# Side chains at the interface of a minibinder and a MerR family regulator

The target is a MerR family transcriptional regulator from Gammaproteobacteria.

Target sequence: MNAETQTTHTISDLARDFDITTRTIRFYEEAGLLEPRREGQQRIYTDADRVKLKLILRGKRLGFSLAESRDIIEMYDPSSGNERQLNALLSKIRERREQLNDQMRELQLMQVELDEAEQRCLDAMNH

Starting minibinder sequence: SRAEEMRAIIFRLLRLIAAAGEPEPAEWGYRFFSSPDSDGLSDEEVLDLVQFAVPDRSVFLRFEREFRREMRRLA

Here is the predicted structure of the unmutated complex.
């Protein structure tokens, strides 16, 4: 069986792999998060570009903005220690966790309100 | 067309983002939404891209509210 490490990807390959639109990928390029090589009119993405896209999407899912995701991608510098940058990232992660916890509480309250509304409807129907 | 009216609404509302202290997200928006790559976007796709671009949640929520109101007027 021929198992090859793919070193290049098309925009369609990436869109399919990550279940996003090609328009989203081009938006990230316009914002400077991706810099694919050009071959004619086609954009060619490397495995490094694929890793960047993966990091962008993970950061977006955690609630990071585009600018924050750009900072995360550029933040990695193991030779310098990066303590200030790591503390800023940790602070943002904690902020996002608090926001998620607040959203969970709001959803729980909405479920209670729906249960009460349903019970009122059932009570009225049984009168 | 609805697509041209949607684009006009987006451009007006990007000015709100810039005025609220977010000029860089507004500039990225102007460039992207003026390009053919933005043709055929749904309302939700527009909101997802703007939400990602705008770091200030209250600025995004104001954009979202106005955008939904304007798009309902087109219906």
């Amino acid at each position: 069986m021929n198992a090859e490490t793919q070193t290049t990807h098309t925009i369609s390959d990436l869109a399919r792999d990550f279940d996003i639109t090609t328009r989203t990928i081009r938006f990230y390029e316009e914002a400077g998060l991706l810099e694919p090589r050009r071959e004619g009119q086609q954009r060619i993405y490397t495995d490094a570009d694929r890793v960047k896209l993966k990091l962008i999407l993970r950061g977006k899912r955690l609630g990071f903005s585009l600018a924050e995701s750009r900072d995360i991608i550029e933040m990695y510098d193991p030779s310098s220690g990066n303590e200030r940058q790591l503390n800023a990232l940790l602070s943002k992660i904690r902020e996002r966790r608090e926001q998620l916890n607040d959203q969970m509480r709001e959803l729980q309250l909405m479920q209670v309100e729906l249960d009460e509304a349903e019970q009122r409807c059932l009570d009225a129907m049984n009168h | 067309s609805r697509a041209e009216e949607m684009r006009a609404i987006i451009f007006r509302l990007l000015r709100l983002i810039a005025a609220a202290g977010e000029p860089e997200p507004a500039e990225w928006g102007y460039r992207f939404f003026s390009s053919p790559d933005s043709d055929g976007l749904s309302d939700e796709e527009v909101l997802d891209l703007v939400q990602f671009a705008v770091p200030d949640r209250s600025v995004f929520l104001r954009f979202e509210r106005e955008f939904r109101r304007e798009m309902r007027r087109l219906a």

Every structure and every change in binding described here is a prediction, not a measurement.

## The binder's second and third helices and the loop between them

The first mutant, Asp39His + Phe52Ala, removes a negative charge from a binder loop and an aromatic ring from helix 3. The starting design cannot be placed reliably on the target, so the contacts of both original residues are unknown. The mutant ranks worse than the start. Its placement is also uncertain, and the effects of the two mutations cannot be separated.

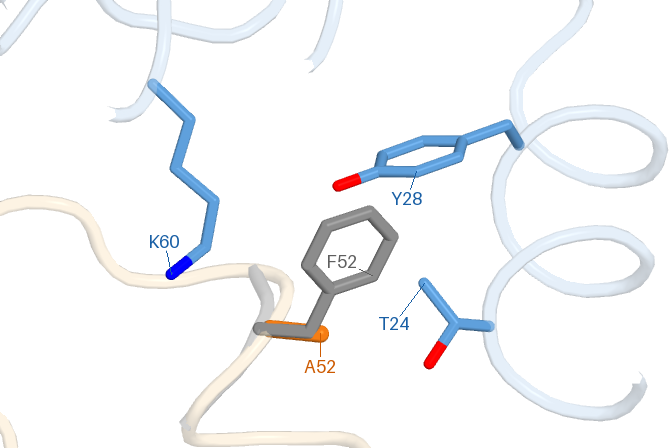
Phe52Ala near target Thr24, Tyr28 and Lys60, with the old binder laid onto the new pose, the old side chain gray, the new one orange and target residues blue. Only one of the repeated predictions is pictured each time, with dashes for its possible hydrogen bonds; some don't hold up in repeat predictions, and the text doesn't count them.

Arg31Met, again made from the start, replaces a positive side chain of unknown contacts in helix 2 with a flexible, nonpolar one. It is predicted to weaken binding. No dependable pose emerges to explain why.

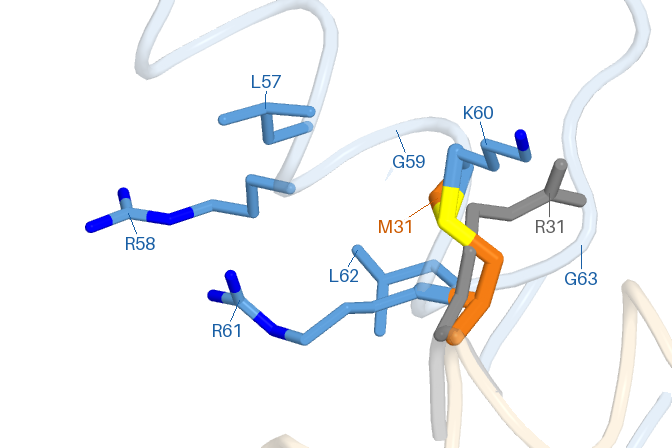
Arg31Met beside target residues Leu57 through Gly63, with the old binder laid onto the new pose.

Phe52Tyr + Ala53Leu adds a hydroxyl group and extra bulk at neighboring positions in helix 3, neither with known partners. The pair scores below the start. The binder still has no clear position, so the cause remains open.

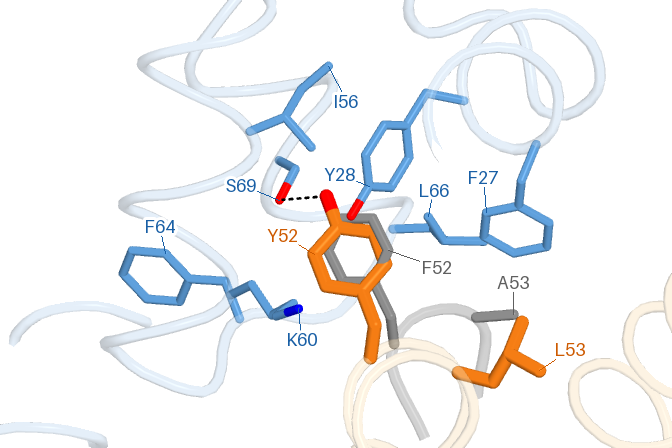
Phe52Tyr + Ala53Leu among target residues including Phe27, Tyr28, Ile56 and Leu66.

Leu41Ala trims a loop leucine, its contacts likewise unknown, to a methyl group. This mutant ranks far better and becomes the best design so far. The binder now takes a well-defined pose in which Ala41 only grazes target Arg23. Since alanine offers so little contact, the gain probably comes from removing bulk that keeps the loop and nearby helices from settling well against the target.

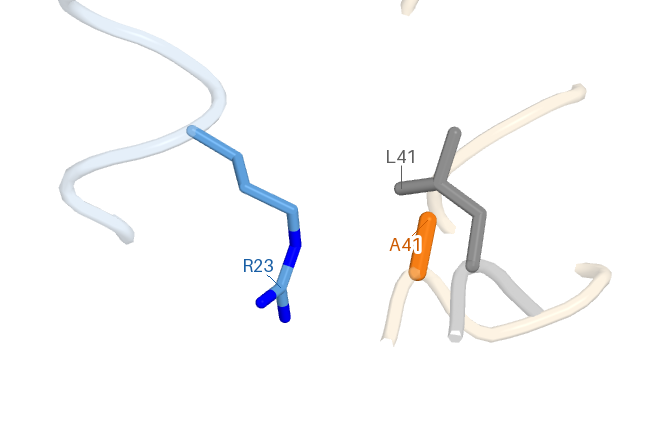
Leu41Ala next to target Arg23.

## Helix 3 and its flanking loops

With Ala41 carried forward, Phe52Ile exchanges a flat ring for a branched aliphatic group. Binder Phe52 nestles among target Tyr28, Ile56, Lys60, Ser65, Leu66 and Ser69, and its backbone forms a hydrogen bond with that of target Leu66. By the model, the mutant is far less likely to bind. The defined pose is lost, suggesting that this pocket needs the reach and shape of the ring as well as its hydrophobicity.

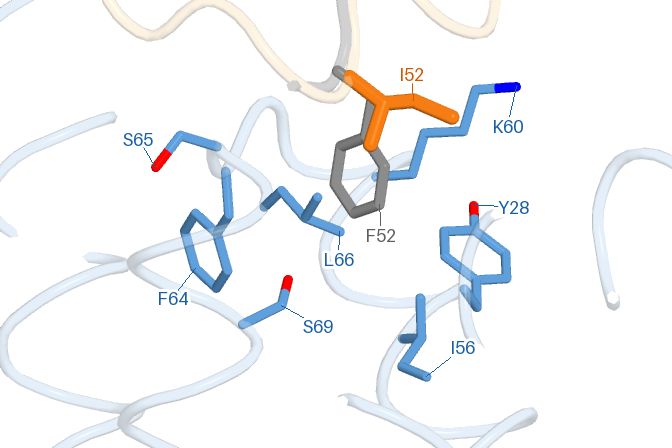
Phe52Ile amid target Tyr28, Ile56, Lys60, Phe64, Ser65, Leu66 and Ser69.

Glu24Asp + Leu49Gly shortens a helix 2 acid that brushes target Arg70 and deletes a helix 3 side chain that rests on target Thr24 and Phe27. It scores far below the best design so far and cannot be placed with confidence. Glycine gives up nonpolar packing and tends to destabilize helices, which makes it a plausible cause, but Asp24 may contribute too.

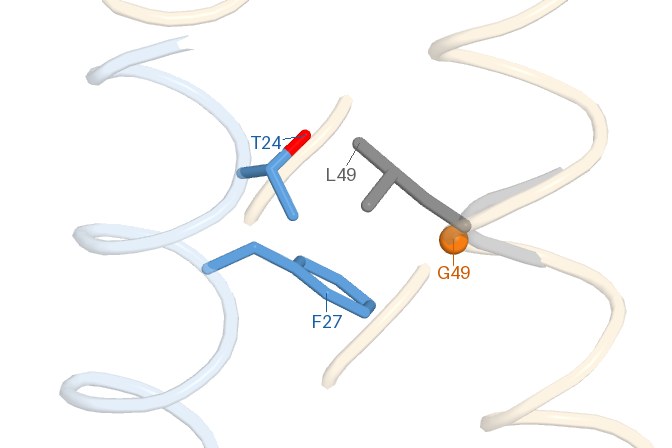
Leu49Gly with target Thr24 and Phe27.

Ala41Leu + Pro55Glu alters the loops on either side of helix 3, where Ala41 lightly touches target Arg23 and Pro55 skims target Ser65. The mutant ranks far worse. Leu41 presses against target Arg23, while Glu55 gains a hydrogen bond to target Ser65 and a salt bridge to target Lys92 but sits near the like charge of target Glu68. Elsewhere, binder Phe32 loses its packing on target Arg23, and binder Glu45 loses its hydrogen bond and packing with target Thr21. Crowding by leucine would fit the Leu41Ala result, though charge repulsion may add to the cost.

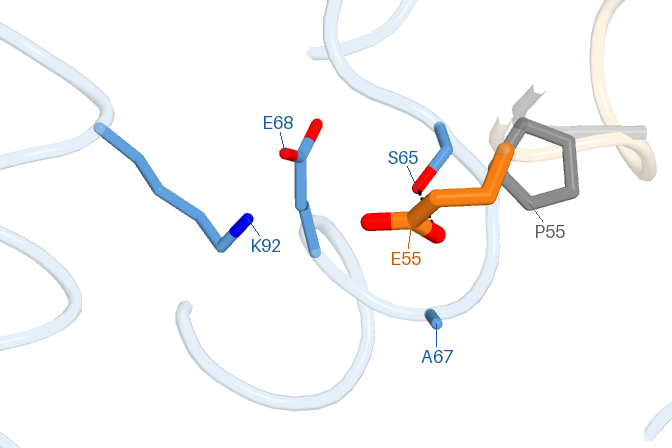
Pro55Glu with target Ser65, Ala67, Glu68 and Lys92.

Leu49Met + Pro55Val replaces the leucine lying on target Thr24 and Phe27, along with the proline at the edge of target Ser65. It is predicted to strengthen binding, and both mutations join Ala41 in the best design so far. Met49 lies against target Arg23 and Phe27, while Val55 makes only slight contact with target Ser65. The longer, unbranched methionine may fit better along the arginine's carbon chain, or valine may relax the loop; neither is tested alone.

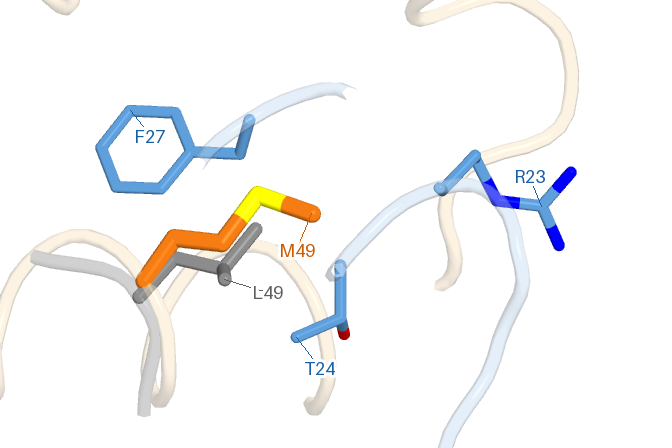
Leu49Met beside target Arg23, Thr24 and Phe27.

Glu45Asp shortens a helix 3 acid that forms a hydrogen bond to target Thr21 and a salt bridge with target Arg23. It scores far below the best design so far. Asp45 keeps the salt bridge but loses the hydrogen bond. New packing of binder Trp28, Ala41 and Phe52 on target Arg70, Arg23 and Phe64, respectively, does not compensate. Glutamate's extra methylene seems necessary to reach both partners at once.

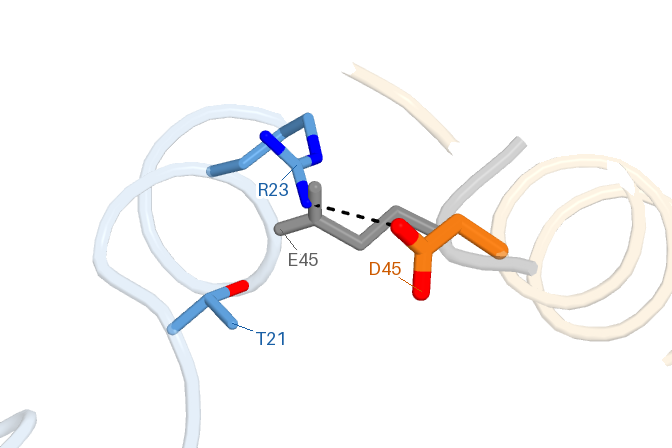
Glu45Asp facing target Thr21 and Arg23.

Ala41Pro + Phe52Gln stiffens the loop where it grazes target Arg23 and puts an amide in place of the ring held by target Tyr28, Ile56, Lys60, Ser65 and Leu66. Predicted binding weakens sharply, and no reliable pose remains. A polar amide is probably a poor match for this largely nonpolar pocket, although proline could also distort the loop.

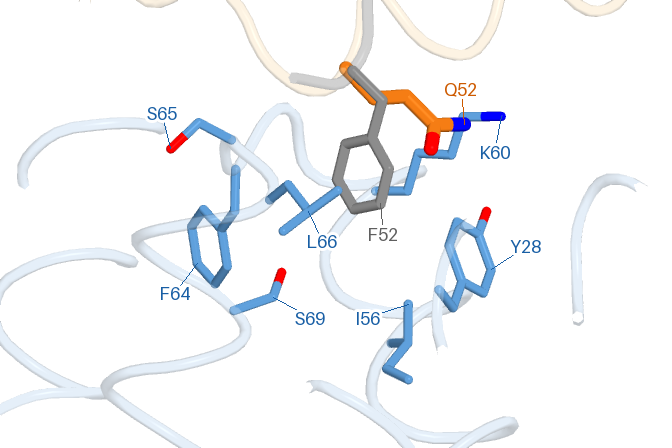
Phe52Gln laid onto the earlier design's pose, among target residues including Tyr28, Ile56, Lys60 and Leu66.

Ala53Leu, this time alone, enlarges a small helix 3 residue that sits against target Phe27. The mutant ranks worse. Leu53 touches the same ring, and binder Phe52 gains contact with target Leu33 and Phe64, as does binder Ala41 with target Arg23. However, binder Phe32 comes away from target Arg26. The added bulk may shift the binder into a less favorable fit overall.

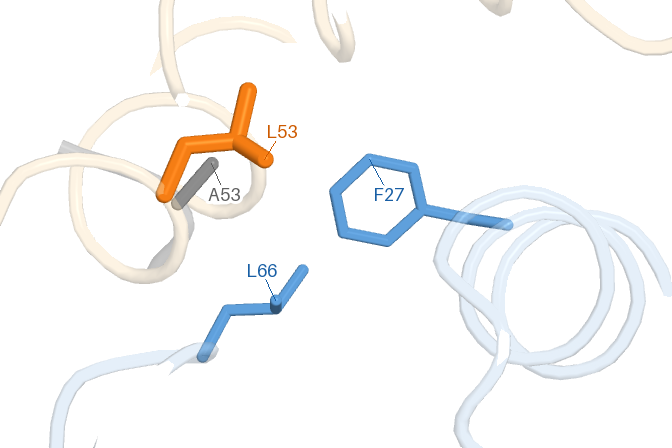
Ala53Leu near target Phe27 and Leu66.

Met49Asn puts a short, polar side chain where methionine covers target Arg23 and Phe27. The model finds this mutant far less likely to bind and gives it no trustworthy pose. Both leucine and methionine support a defined pose here, so asparagine probably lacks the nonpolar surface needed against the target's ring.

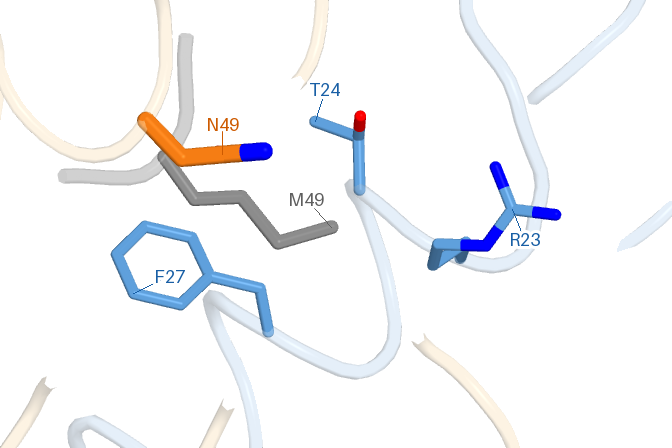
Met49Asn with target Arg23, Thr24 and Phe27.

Ala41Leu + Val55Ile enlarges two loop residues that only just reach target Arg23 and Ser65, respectively. It ranks far worse than the best design so far. Ile55 makes glancing contact with target Ser65 and Ala67, while Leu41 again leans on target Arg23 and binder Glu45 again loses its hydrogen bond to target Thr21. Seeing this pattern with different residues at position 55 points toward leucine, without excluding an effect of isoleucine.

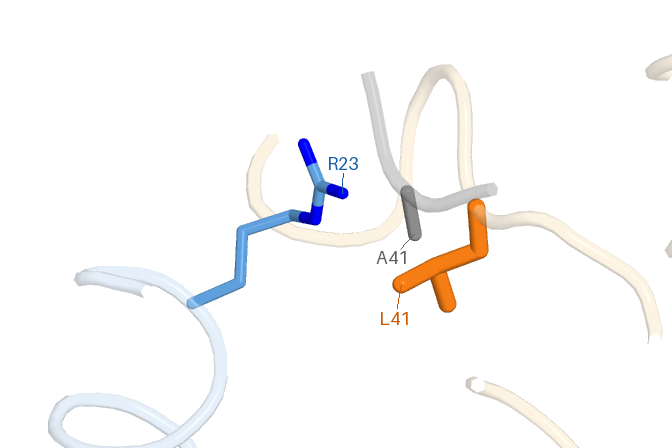
Ala41Leu beside target Arg23.

## Around target Phe27 and Glu30

Arg31Leu removes the charge from a helix 2 residue that both lies against target Glu30 and forms a salt bridge with it. The mutation is predicted to weaken binding greatly. Leu31 retains the packing but cannot pair with the acid, and added contacts of binder Ala41 with target Arg23 and binder Phe52 with target Ser69 do not make up the difference. The charge appears to matter, consistent with the earlier result for neutral methionine.

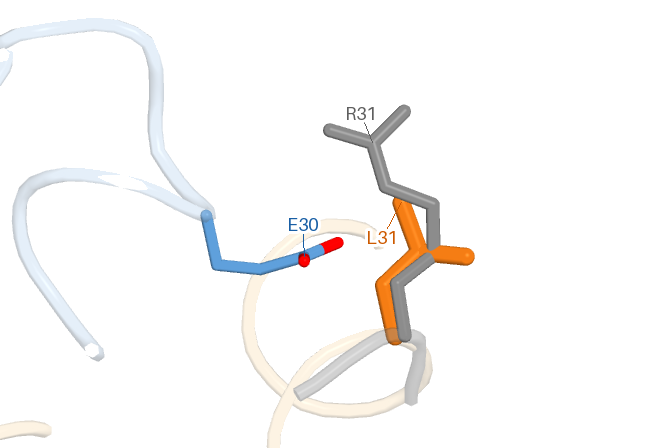
Arg31Leu opposite target Glu30.

Ala53Tyr introduces a large aromatic group where a methyl on helix 3 meets target Phe27. The mutant scores far below the best design so far, and its position on the target becomes uncertain. With leucine costly and tyrosine more so, limited room is the likely explanation.

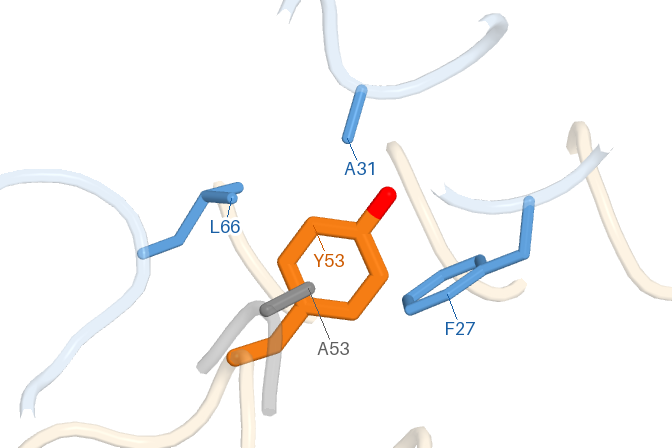
Ala53Tyr near target Phe27, Ala31 and Leu66.

Trp28Leu puts a smaller hydrophobic residue in place of the helix 2 tryptophan that contacts target Ala31, Leu66 and Ala67. It ranks better and is carried forward in the best design so far. Leu28 keeps contact with target Ala31 and now meets target Phe27 and Glu30, while binder Phe52 gains target Leu33. Leucine may fit this face of the target helix more closely than the broad indole ring does.

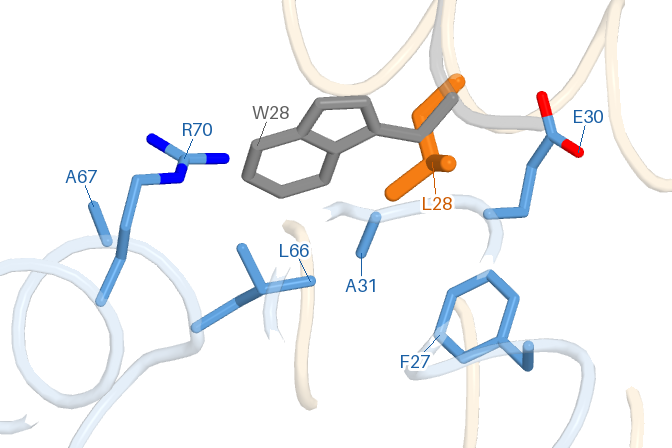
Trp28Leu among target Phe27, Glu30, Ala31, Leu66, Ala67 and Arg70.

Phe32Gln substitutes an amide for the helix 2 ring that spans target Arg23, Arg26, Phe27 and Glu30. By the model, binding becomes far less likely. Gln32 retains only target Phe27. In the binder's loop, Asp37 loses its backbone hydrogen bond to target Arg26 and its salt bridge with target Arg43, and Asp39 loses its backbone hydrogen bond to target Arg23. That arginine instead takes a backbone hydrogen bond from binder Asp37 and packing from binder Ala41. The ring thus seems both to cover the target helix and to position the adjoining loop.

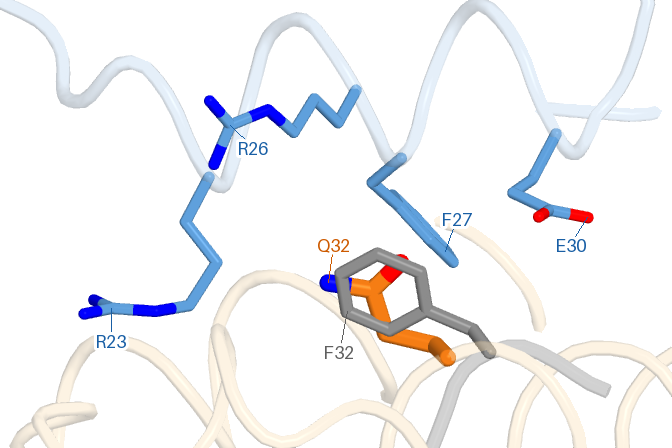
Phe32Gln with target Arg23, Arg26, Phe27 and Glu30.

## Beside target Ser65

Val55Met lengthens the binder loop residue that brushes target Ser65. The mutant scores about the same as the best design so far, which keeps valine. Met55 only skims target Ser65 and Ala67, suggesting that its extra length finds little to hold at this edge.

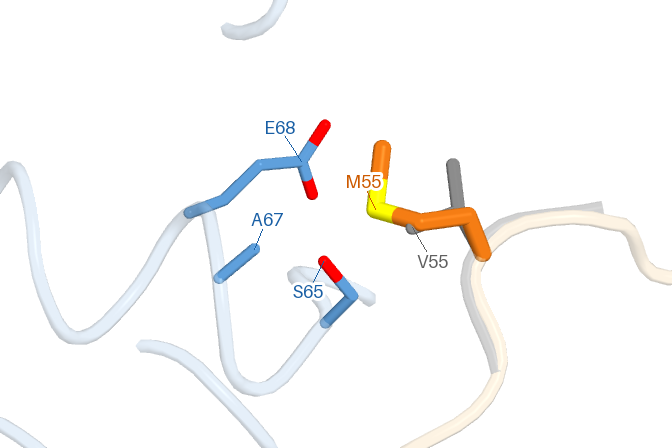
Val55Met near target Ser65, Ala67 and Glu68.

## The interface as a whole

The best design overall carries Trp28Leu + Leu41Ala + Leu49Met + Pro55Val. It ranks far better than the start, and its interface is predicted with confidence.

Final sequence: SRAEEMRAIIFRLLRLIAAAGEPEPAELGYRFFSSPDSDGASDEEVLDMVQFAVVDRSVFLRFEREFRREMRRLA

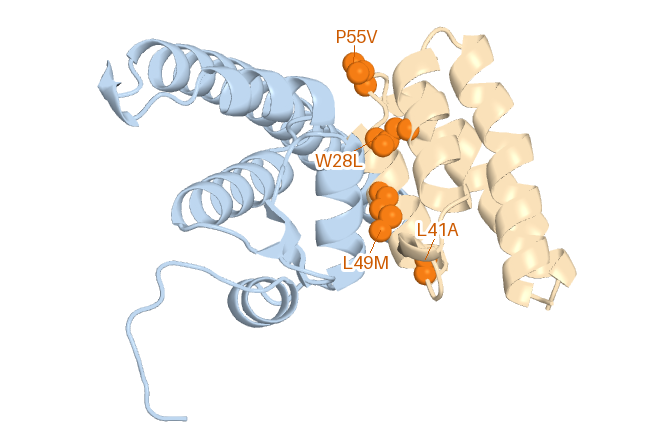
The final complex, with the target pale blue, the binder pale orange and side chains that differ from the start shown as orange spheres.

Against this target, the predictions favor a nonpolar center with closely matched shapes. Binder Phe52 fills the pocket around target Tyr28, Leu33, Ile56, Lys60 and Leu66, while binder Phe32, Leu28 and Met49 gather around target Phe27. Phenylalanine is preferred to the alternatives tried at 32 and 52, leucine to tryptophan at 28, and a sizable hydrophobic side chain to a short polar one at 49.

Around that center, the predictions favor complementary charges with enough reach. Binder Arg31 pairs with target Glu30, and binder Glu45 links target Thr21 and Arg23; single mutations support both choices. The final model also pairs binder Glu24 with target Arg70, binder Asp37 with target Arg26 and Arg43, and binder Asp48 with target Lys60, while binder Asp39 and Gly40 make backbone hydrogen bonds to target Arg23. These latter positions are not tested individually.

Small residues are favored at binder positions 41 and 53, whereas position 55 accepts valine or methionine about equally. The changes to avoid, by the model, are added bulk at 41 or 53, polar replacements in the nonpolar center, loss of the ring at 52, a neutral residue at 31 and a shorter acid at 45.